# Nanobody binding to a YlbF family regulator from the Terrabacteria group

Target sequence: MIYTEVIEKTYELVDAIKQSGEYKDYIFYAKKVEKDNELKLLLAEYHKARDEFEQALKYKDYYPNFDIVKKRLQEQKLKLVNHVLFKQYKQAEKRLEQHLNEIEYRLKQLVNIKEKHGKIYYDR

Starting nanobody, numbered sequentially along the chain: QVQLVESGGGLVQPGGRLRLSCAASGFTFSDYFLQWYRQSPGTERELVAAIGVSGRLIDYGDSVKGRFTISRDNAKTTVYLEMNSLKPEDTATYYCSAGTAEDEYWGRGTQVTVSS

Predicted complex (target, then binder):
Amino acid sequence: MIYTEVIEKTYELVDAIKQSGEYKDYIFYAKKVEKDNELKLLLAEYHKARDEFEQALKYKDYYPNFDIVKKRLQEQKLKLVNHVLFKQYKQAEKRLEQHLNEIEYRLKQLVNIKEKHGKIYYDR
Amino acid sequence: QVQLVESGGGLVQPGGRLRLSCAASGFTFSDYFLQWYRQSPGTERELVAAIGVSGRLIDYGDSVKGRFTISRDNAKTTVYLEMNSLKPEDTATYYCSAGTAEDEYWGRGTQVTVSS
């Protein structure tokens, strides 16, 4: 009975989060990002450049094209982060994260867990 | 049925001000992301301003930042665009848009003309 009650209240909290303006703004942009073909291509190019950079990083001292691979990654990242829809999506994501962090903070205060340390022995 | 009705457009001199309103009906306004777009003949529609469901996610087109302000009044089911320091390049038909992840509605537009 008590355990079932806690599970029921947990689902009620999730439903309340899903009714928040921050969640709805995030889902709006997440769906737009999922369907945008230009942004899909930018993400694919960014991931490709990221993988090449990670491979080059393993052999940095002996990799003759390391600076080129690094510059290509920087260029692809710049294209991605300057994309209007991607900026709007990341802005909405950040606000949702801030909203969730506030909820987590309040829950920890109620159950006497100090968030700023992560472990109780930091309070000593 | 769903309606978005823009109003407040008109003829104004450069440096002038206008306030656009978009009255909404037929849907749960407070659940919708709201946007203003504009379009001049021979151009594509461009985003002017956006305000999220939260009322805290706000964005503006680069050409209107600092001059235009979007706001929403959920009790009146109305979104507003305050337009200050108007320029001839702001001349366009202004459209209200309301959307969710699944739905998108558009108004018929209101004309704004900035001319001497």

All structures and binding effects described here come from computation, not from experiment.

## Round 1: R56K+I58P

R56K+I58P, in CDR2 of the nanobody, ranks worse than the starting design. R56 forms a salt bridge with target E22 and rests against target R95 despite their like charges, while I58 only grazes target Q91. The variant cannot be placed reliably, so its contacts are unknown. Lysine keeps the charge but has less reach, and proline constrains the backbone; either could be responsible.

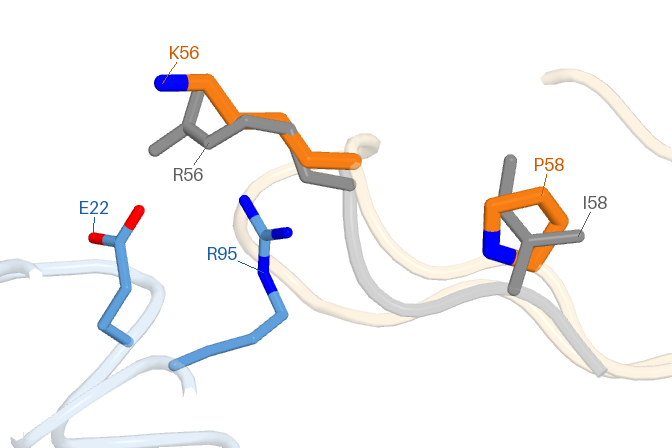
R56K+I58P overlaid on the earlier design's pose near E22 and R95, with old side chains in gray, new ones in orange and target residues in blue. Dashes in these pictures mark polar contacts in a single prediction; only those that persist from model to model count as bonds in the text.

## Round 2: S54P+G99E

The predicted effect of S54P+G99E is negative. In CDR2, S54 lies against target G21 and hydrogen bonds to target D25 through both backbone and side chain; G99, in CDR3, just brushes target F28. No dependable pose emerges. Proline has neither an amide hydrogen nor a hydroxyl to offer D25, a plausible cost, although glutamate beside the F28 ring may also fit poorly.

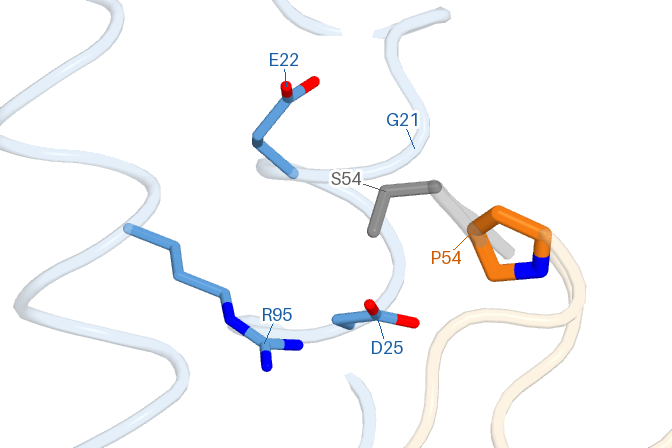
S54P with target G21, E22, D25 and R95.

## Round 3: D31Q+G52F

D31Q+G52F gives a poorer predicted binder. Glutamine removes the charge with which D31, in CDR1, pairs with target K24. Phenylalanine adds a ring at CDR2 position 52, where glycine only skims target D25. With the binding geometry unresolved, a lost salt bridge cannot be distinguished from crowding.

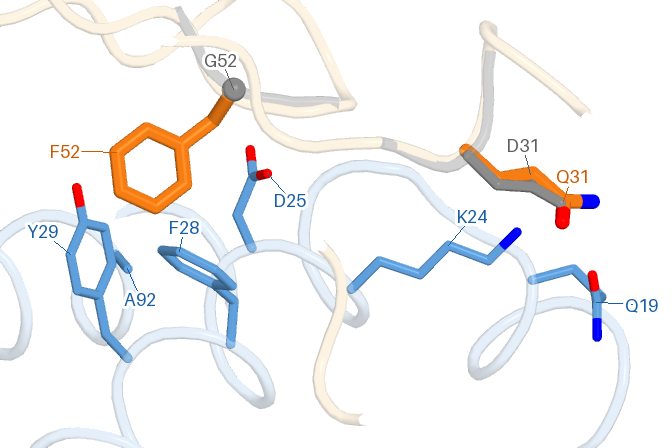
D31Q+G52F overlaid on the earlier design's pose near target K24, D25, F28 and Y29.

## Round 4: F33Y

F33Y is predicted to be damaging. F33, in CDR1, sits against target D25, F28 and Y29, and adding just a hydroxyl leaves the complex without a trustworthy pose. This suggests a site with little room for a longer, more polar ring. The starting design remains the current lead.

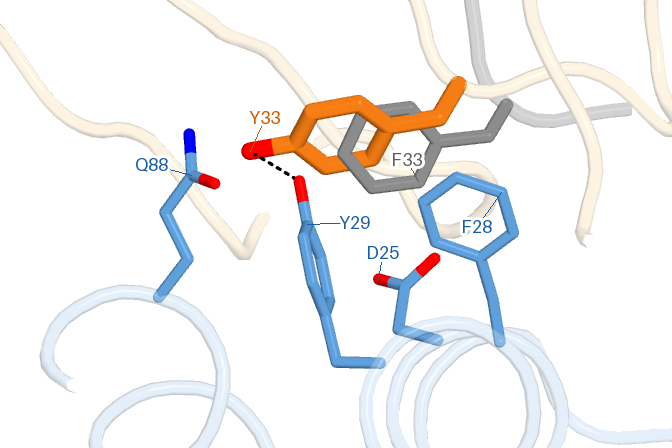
F33Y with target D25, F28, Y29 and Q88.

## Round 5: F33I

F33I ranks far better and becomes the current lead. Isoleucine keeps the packing against target D25 and F28 but gives up Y29, and the hydrogen bond from nanobody D59 to target Q88 also disappears. These losses do not explain the gain. Taken with F33Y, the result suggests that a compact aliphatic side chain settles against this helical surface more easily than an aromatic ring.

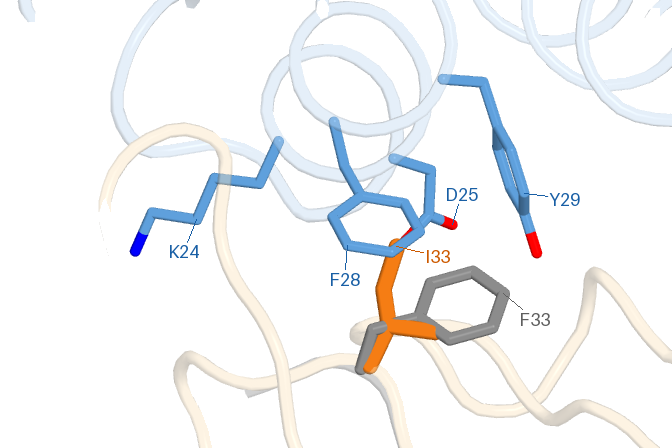
F33I with target K24, D25, F28 and Y29.

## Round 6: I33V+Q35I

I33V+Q35I, both in CDR1, is predicted to be advantageous. Valine preserves the contacts of position 33 with target D25 and F28. Q35 has only marginal contact with target F28, Y29 and Q88, whereas I35 packs directly against F28. A more hydrophobic cover for that ring is a reasonable explanation, though neither mutation is tested alone. Both are carried forward.

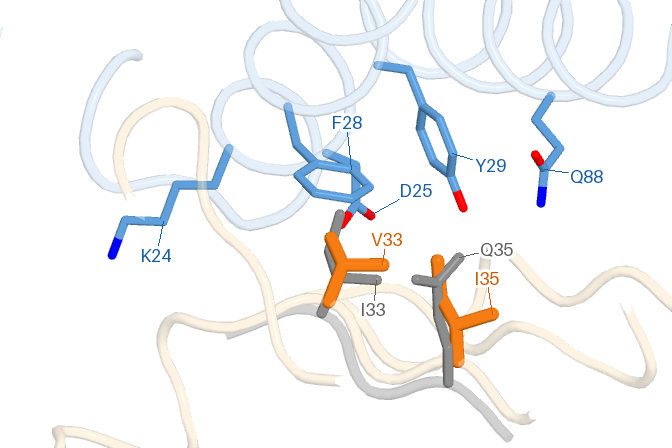
I33V+Q35I with target D25, F28, Y29 and Q88.

## Round 7: G52Y+R56K

Against the current lead, G52Y+R56K ranks far worse. It replaces the glycine at the edge of target D25 with a ring and shortens the nanobody's partner for target E22. The variant has no credible placement. Both kinds of change appear in earlier unfavorable pairs, so the blame cannot be assigned to either.

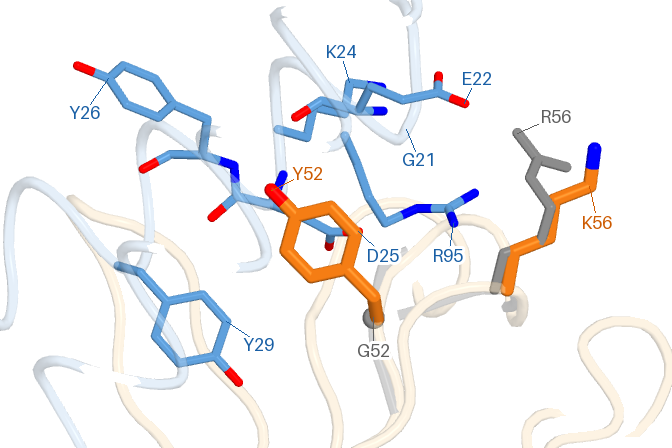
G52Y+R56K overlaid on the earlier design's pose near target E22, D25, Y29 and R95.

## Round 8: D31Y+V53H

The predicted effect of D31Y+V53H is strongly negative. In the current lead, D31 pairs with target K24, while V53 in CDR2 nestles against target G21 and K24 and hydrogen bonds to D25 through its backbone. The new arrangement is uncertain. Tyrosine cannot supply the salt bridge, and histidine may be too bulky for the close approach that G21 allows.

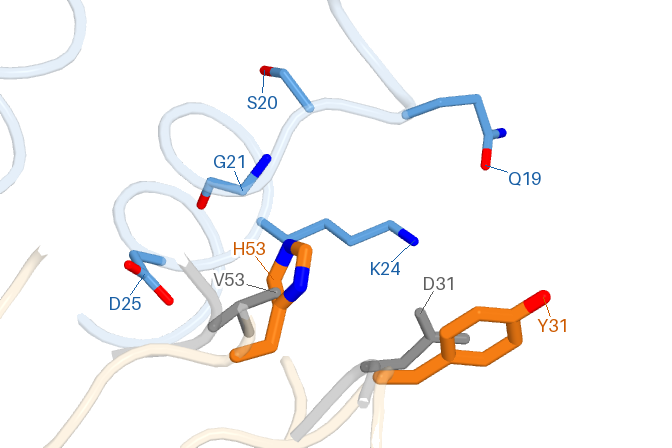
D31Y+V53H with target G21, K24 and D25.

## Round 9: V53T+L57E

V53T+L57E, both in CDR2, yields a much poorer predicted binder, despite new polar contacts. T53 retains the backbone bond to target D25, packs against that residue, and adds hydrogen bonds to it and to the G21 backbone, but loses valine's packing on G21 and K24. L57 lies among target D25, Y29, Q91, A92 and R95; E57 keeps the packing against Q91 and R95 and forms a salt bridge with R95, yet brings its negative charge close to D25. Nanobody Y37 also gains a hydrogen bond to target K32.

Repulsion from D25, lost hydrophobic contact and the cost of stripping water from polar groups may together outweigh the new bonds.

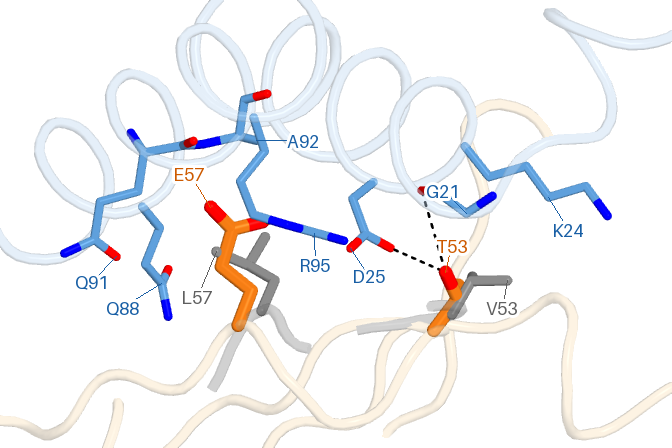
V53T+L57E with target G21, K24, D25, Q91 and R95.

## Round 10: V33I+V53N

V33I+V53N is predicted to be severely damaging. It enlarges the side chain against target D25 and F28 and puts an amide in place of the valine against G21 and K24. No reliable complex is obtained. Because I33 is favorable in round 5, suspicion falls on N53, although I33 now has I35 as a neighbor and could behave differently.

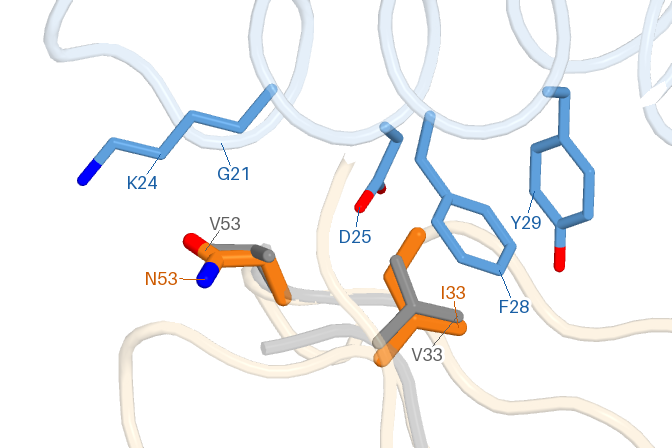
V33I+V53N with target G21, K24, D25 and F28.

## Round 11: G52H+D59H

G52H+D59H ranks far below the current lead. Both CDR2 residues make only slight contact beforehand, G52 with target D25 and D59 with target Q88 and Q91, and the variant's pose is undetermined. Lost contacts therefore explain little. Every ring tried at position 52 accompanies a decline, which is consistent with limited space, but each comes with a second mutation.

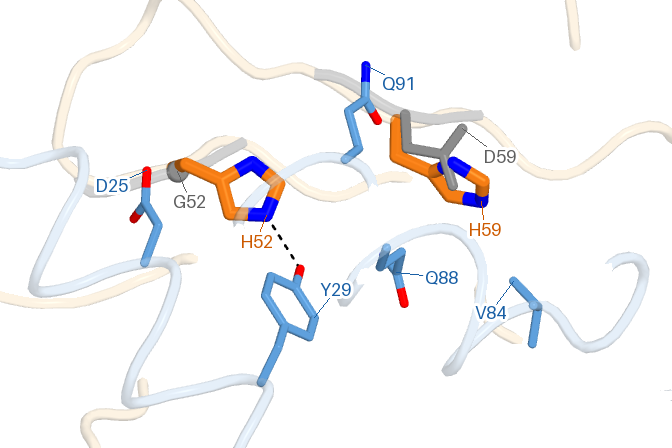
G52H+D59H with target D25, Y29, Q88 and Q91.

## Round 12: T100N

T100N is predicted to be tolerated, ranking about level with the current lead. Threonine and asparagine at this CDR3 position both make only glancing contact with target F28, so the exchange of small polar side chains appears to matter little. The current lead keeps T100.

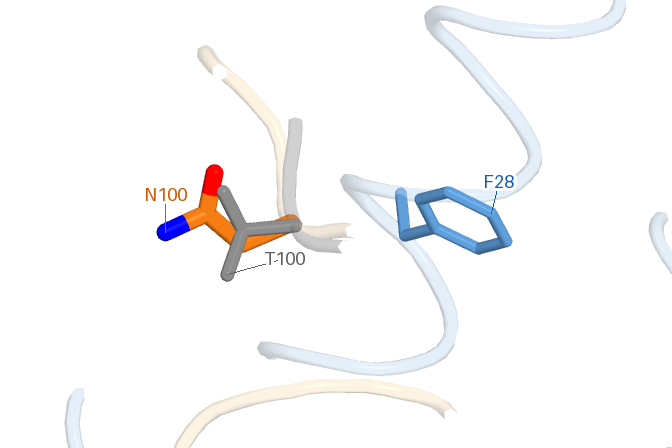
T100N beside target F28.

## Round 13: D31Y+V53L

With D31Y+V53L, the predicted effect is markedly negative. The salt bridge to target K24 again loses its acidic partner, and the side chain against target G21 and K24 grows while staying hydrophobic. The model finds no convincing pose. D31Y is shared with round 8 and could account for both declines, so leucine's own effect remains open.

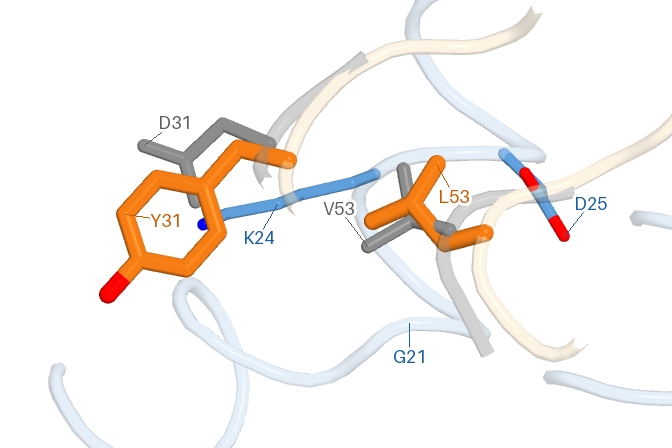
D31Y+V53L with target G21, K24 and D25.

## Round 14: L57Y+T100N

L57Y+T100N makes a better predicted binder and becomes the current lead, with both mutations retained. Y57 gives up leucine's contacts with target D25, Y29, Q91 and A92, instead packing against E22 and R95 and hydrogen bonding to E22. N100 still only brushes target F28. Elsewhere, framework residue L47 comes to rest on target Q88, nanobody D59 forms a salt bridge with target R95, and nanobody R56 no longer has R95's like charge close by.

Since T100N alone is neutral, the gain most likely comes from L57Y. Tyrosine seems well suited here, offering a flat face to the long arginine side chain and an uncharged hydrogen bond donor to the glutamate.

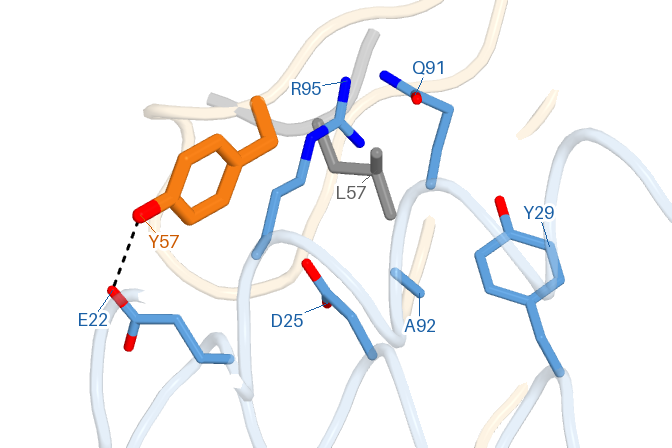
L57Y with target E22, D25, Y29, Q91, A92 and R95.

## Round 15: S54L+A101L

S54L+A101L ranks far worse than the current lead. By now S54 only skims target G21, while A101 in CDR3 packs against target I27. The variant cannot be positioned with confidence. Either leucine may need more room than its site provides, including the one facing hydrophobic I27.

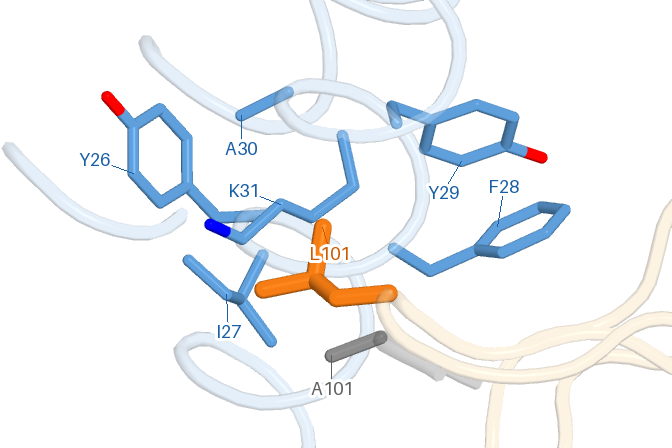
A101L overlaid on the earlier design's pose near target I27, F28 and K31.

## Round 16: Y57L+G99A

Y57L+G99A is predicted to be highly damaging, and its binding geometry is unresolved. The reversion removes the tyrosine that engages target E22 and R95, and alanine adds a methyl group at the fringe of target F28. Earlier designs bind in a defined predicted pose with L57, so G99A may contribute, perhaps by crowding the site or restricting the CDR3 backbone.

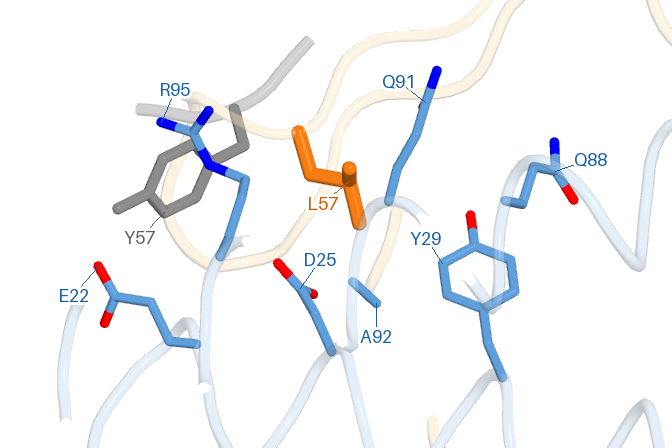
Y57L with target E22, D25, Y29, Q91 and R95.

## The final design: F33V+Q35I+L57Y+T100N

The best design overall is that of round 14, which ranks far better than the start and has a confidently predicted interface.

Final nanobody sequence: QVQLVESGGGLVQPGGRLRLSCAASGFTFSDYVLIWYRQSPGTERELVAAIGVSGRYIDYGDSVKGRFTISRDNAKTTVYLEMNSLKPEDTATYYCSAGNAEDEYWGRGTQVTVSS

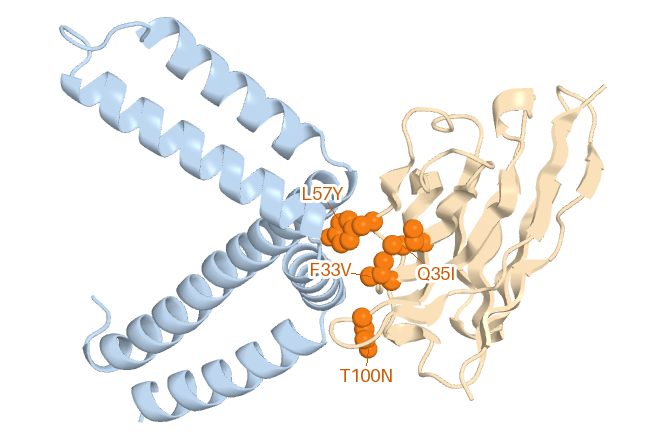
The whole final complex, with the target in pale blue, the nanobody in pale orange and side chains that differ from the start as orange spheres.

## What the target wants from a binder

The predictions favor compact hydrophobic side chains against the target's helices. Target F28 is covered by nanobody V33 and I35, with V33 also meeting D25. Nanobody V53 fits against G21 and K24 while its backbone bonds to D25, A101 meets I27, and L47 meets V84 and Q88. The largest predicted gain comes from replacing the ring at position 33 with a branched aliphatic side chain.

Around this packing, the modelled interface matches charges: nanobody D31 with target K24, R56 with E22, D59 with R95, and E104, which also packs on F28, with K32. Position 57 favors tyrosine, which spans target E22 and R95.

The predictions argue most directly against aromatic residues at nanobody position 33. With less certainty, because the mutations come in pairs, they discourage enlarging G52, S54, G99 or A101, replacing V53, D31 or R56, putting proline into CDR2, and placing an acid near target D25. Additional hydrogen bonds and salt bridges do not by themselves ensure better predicted binding.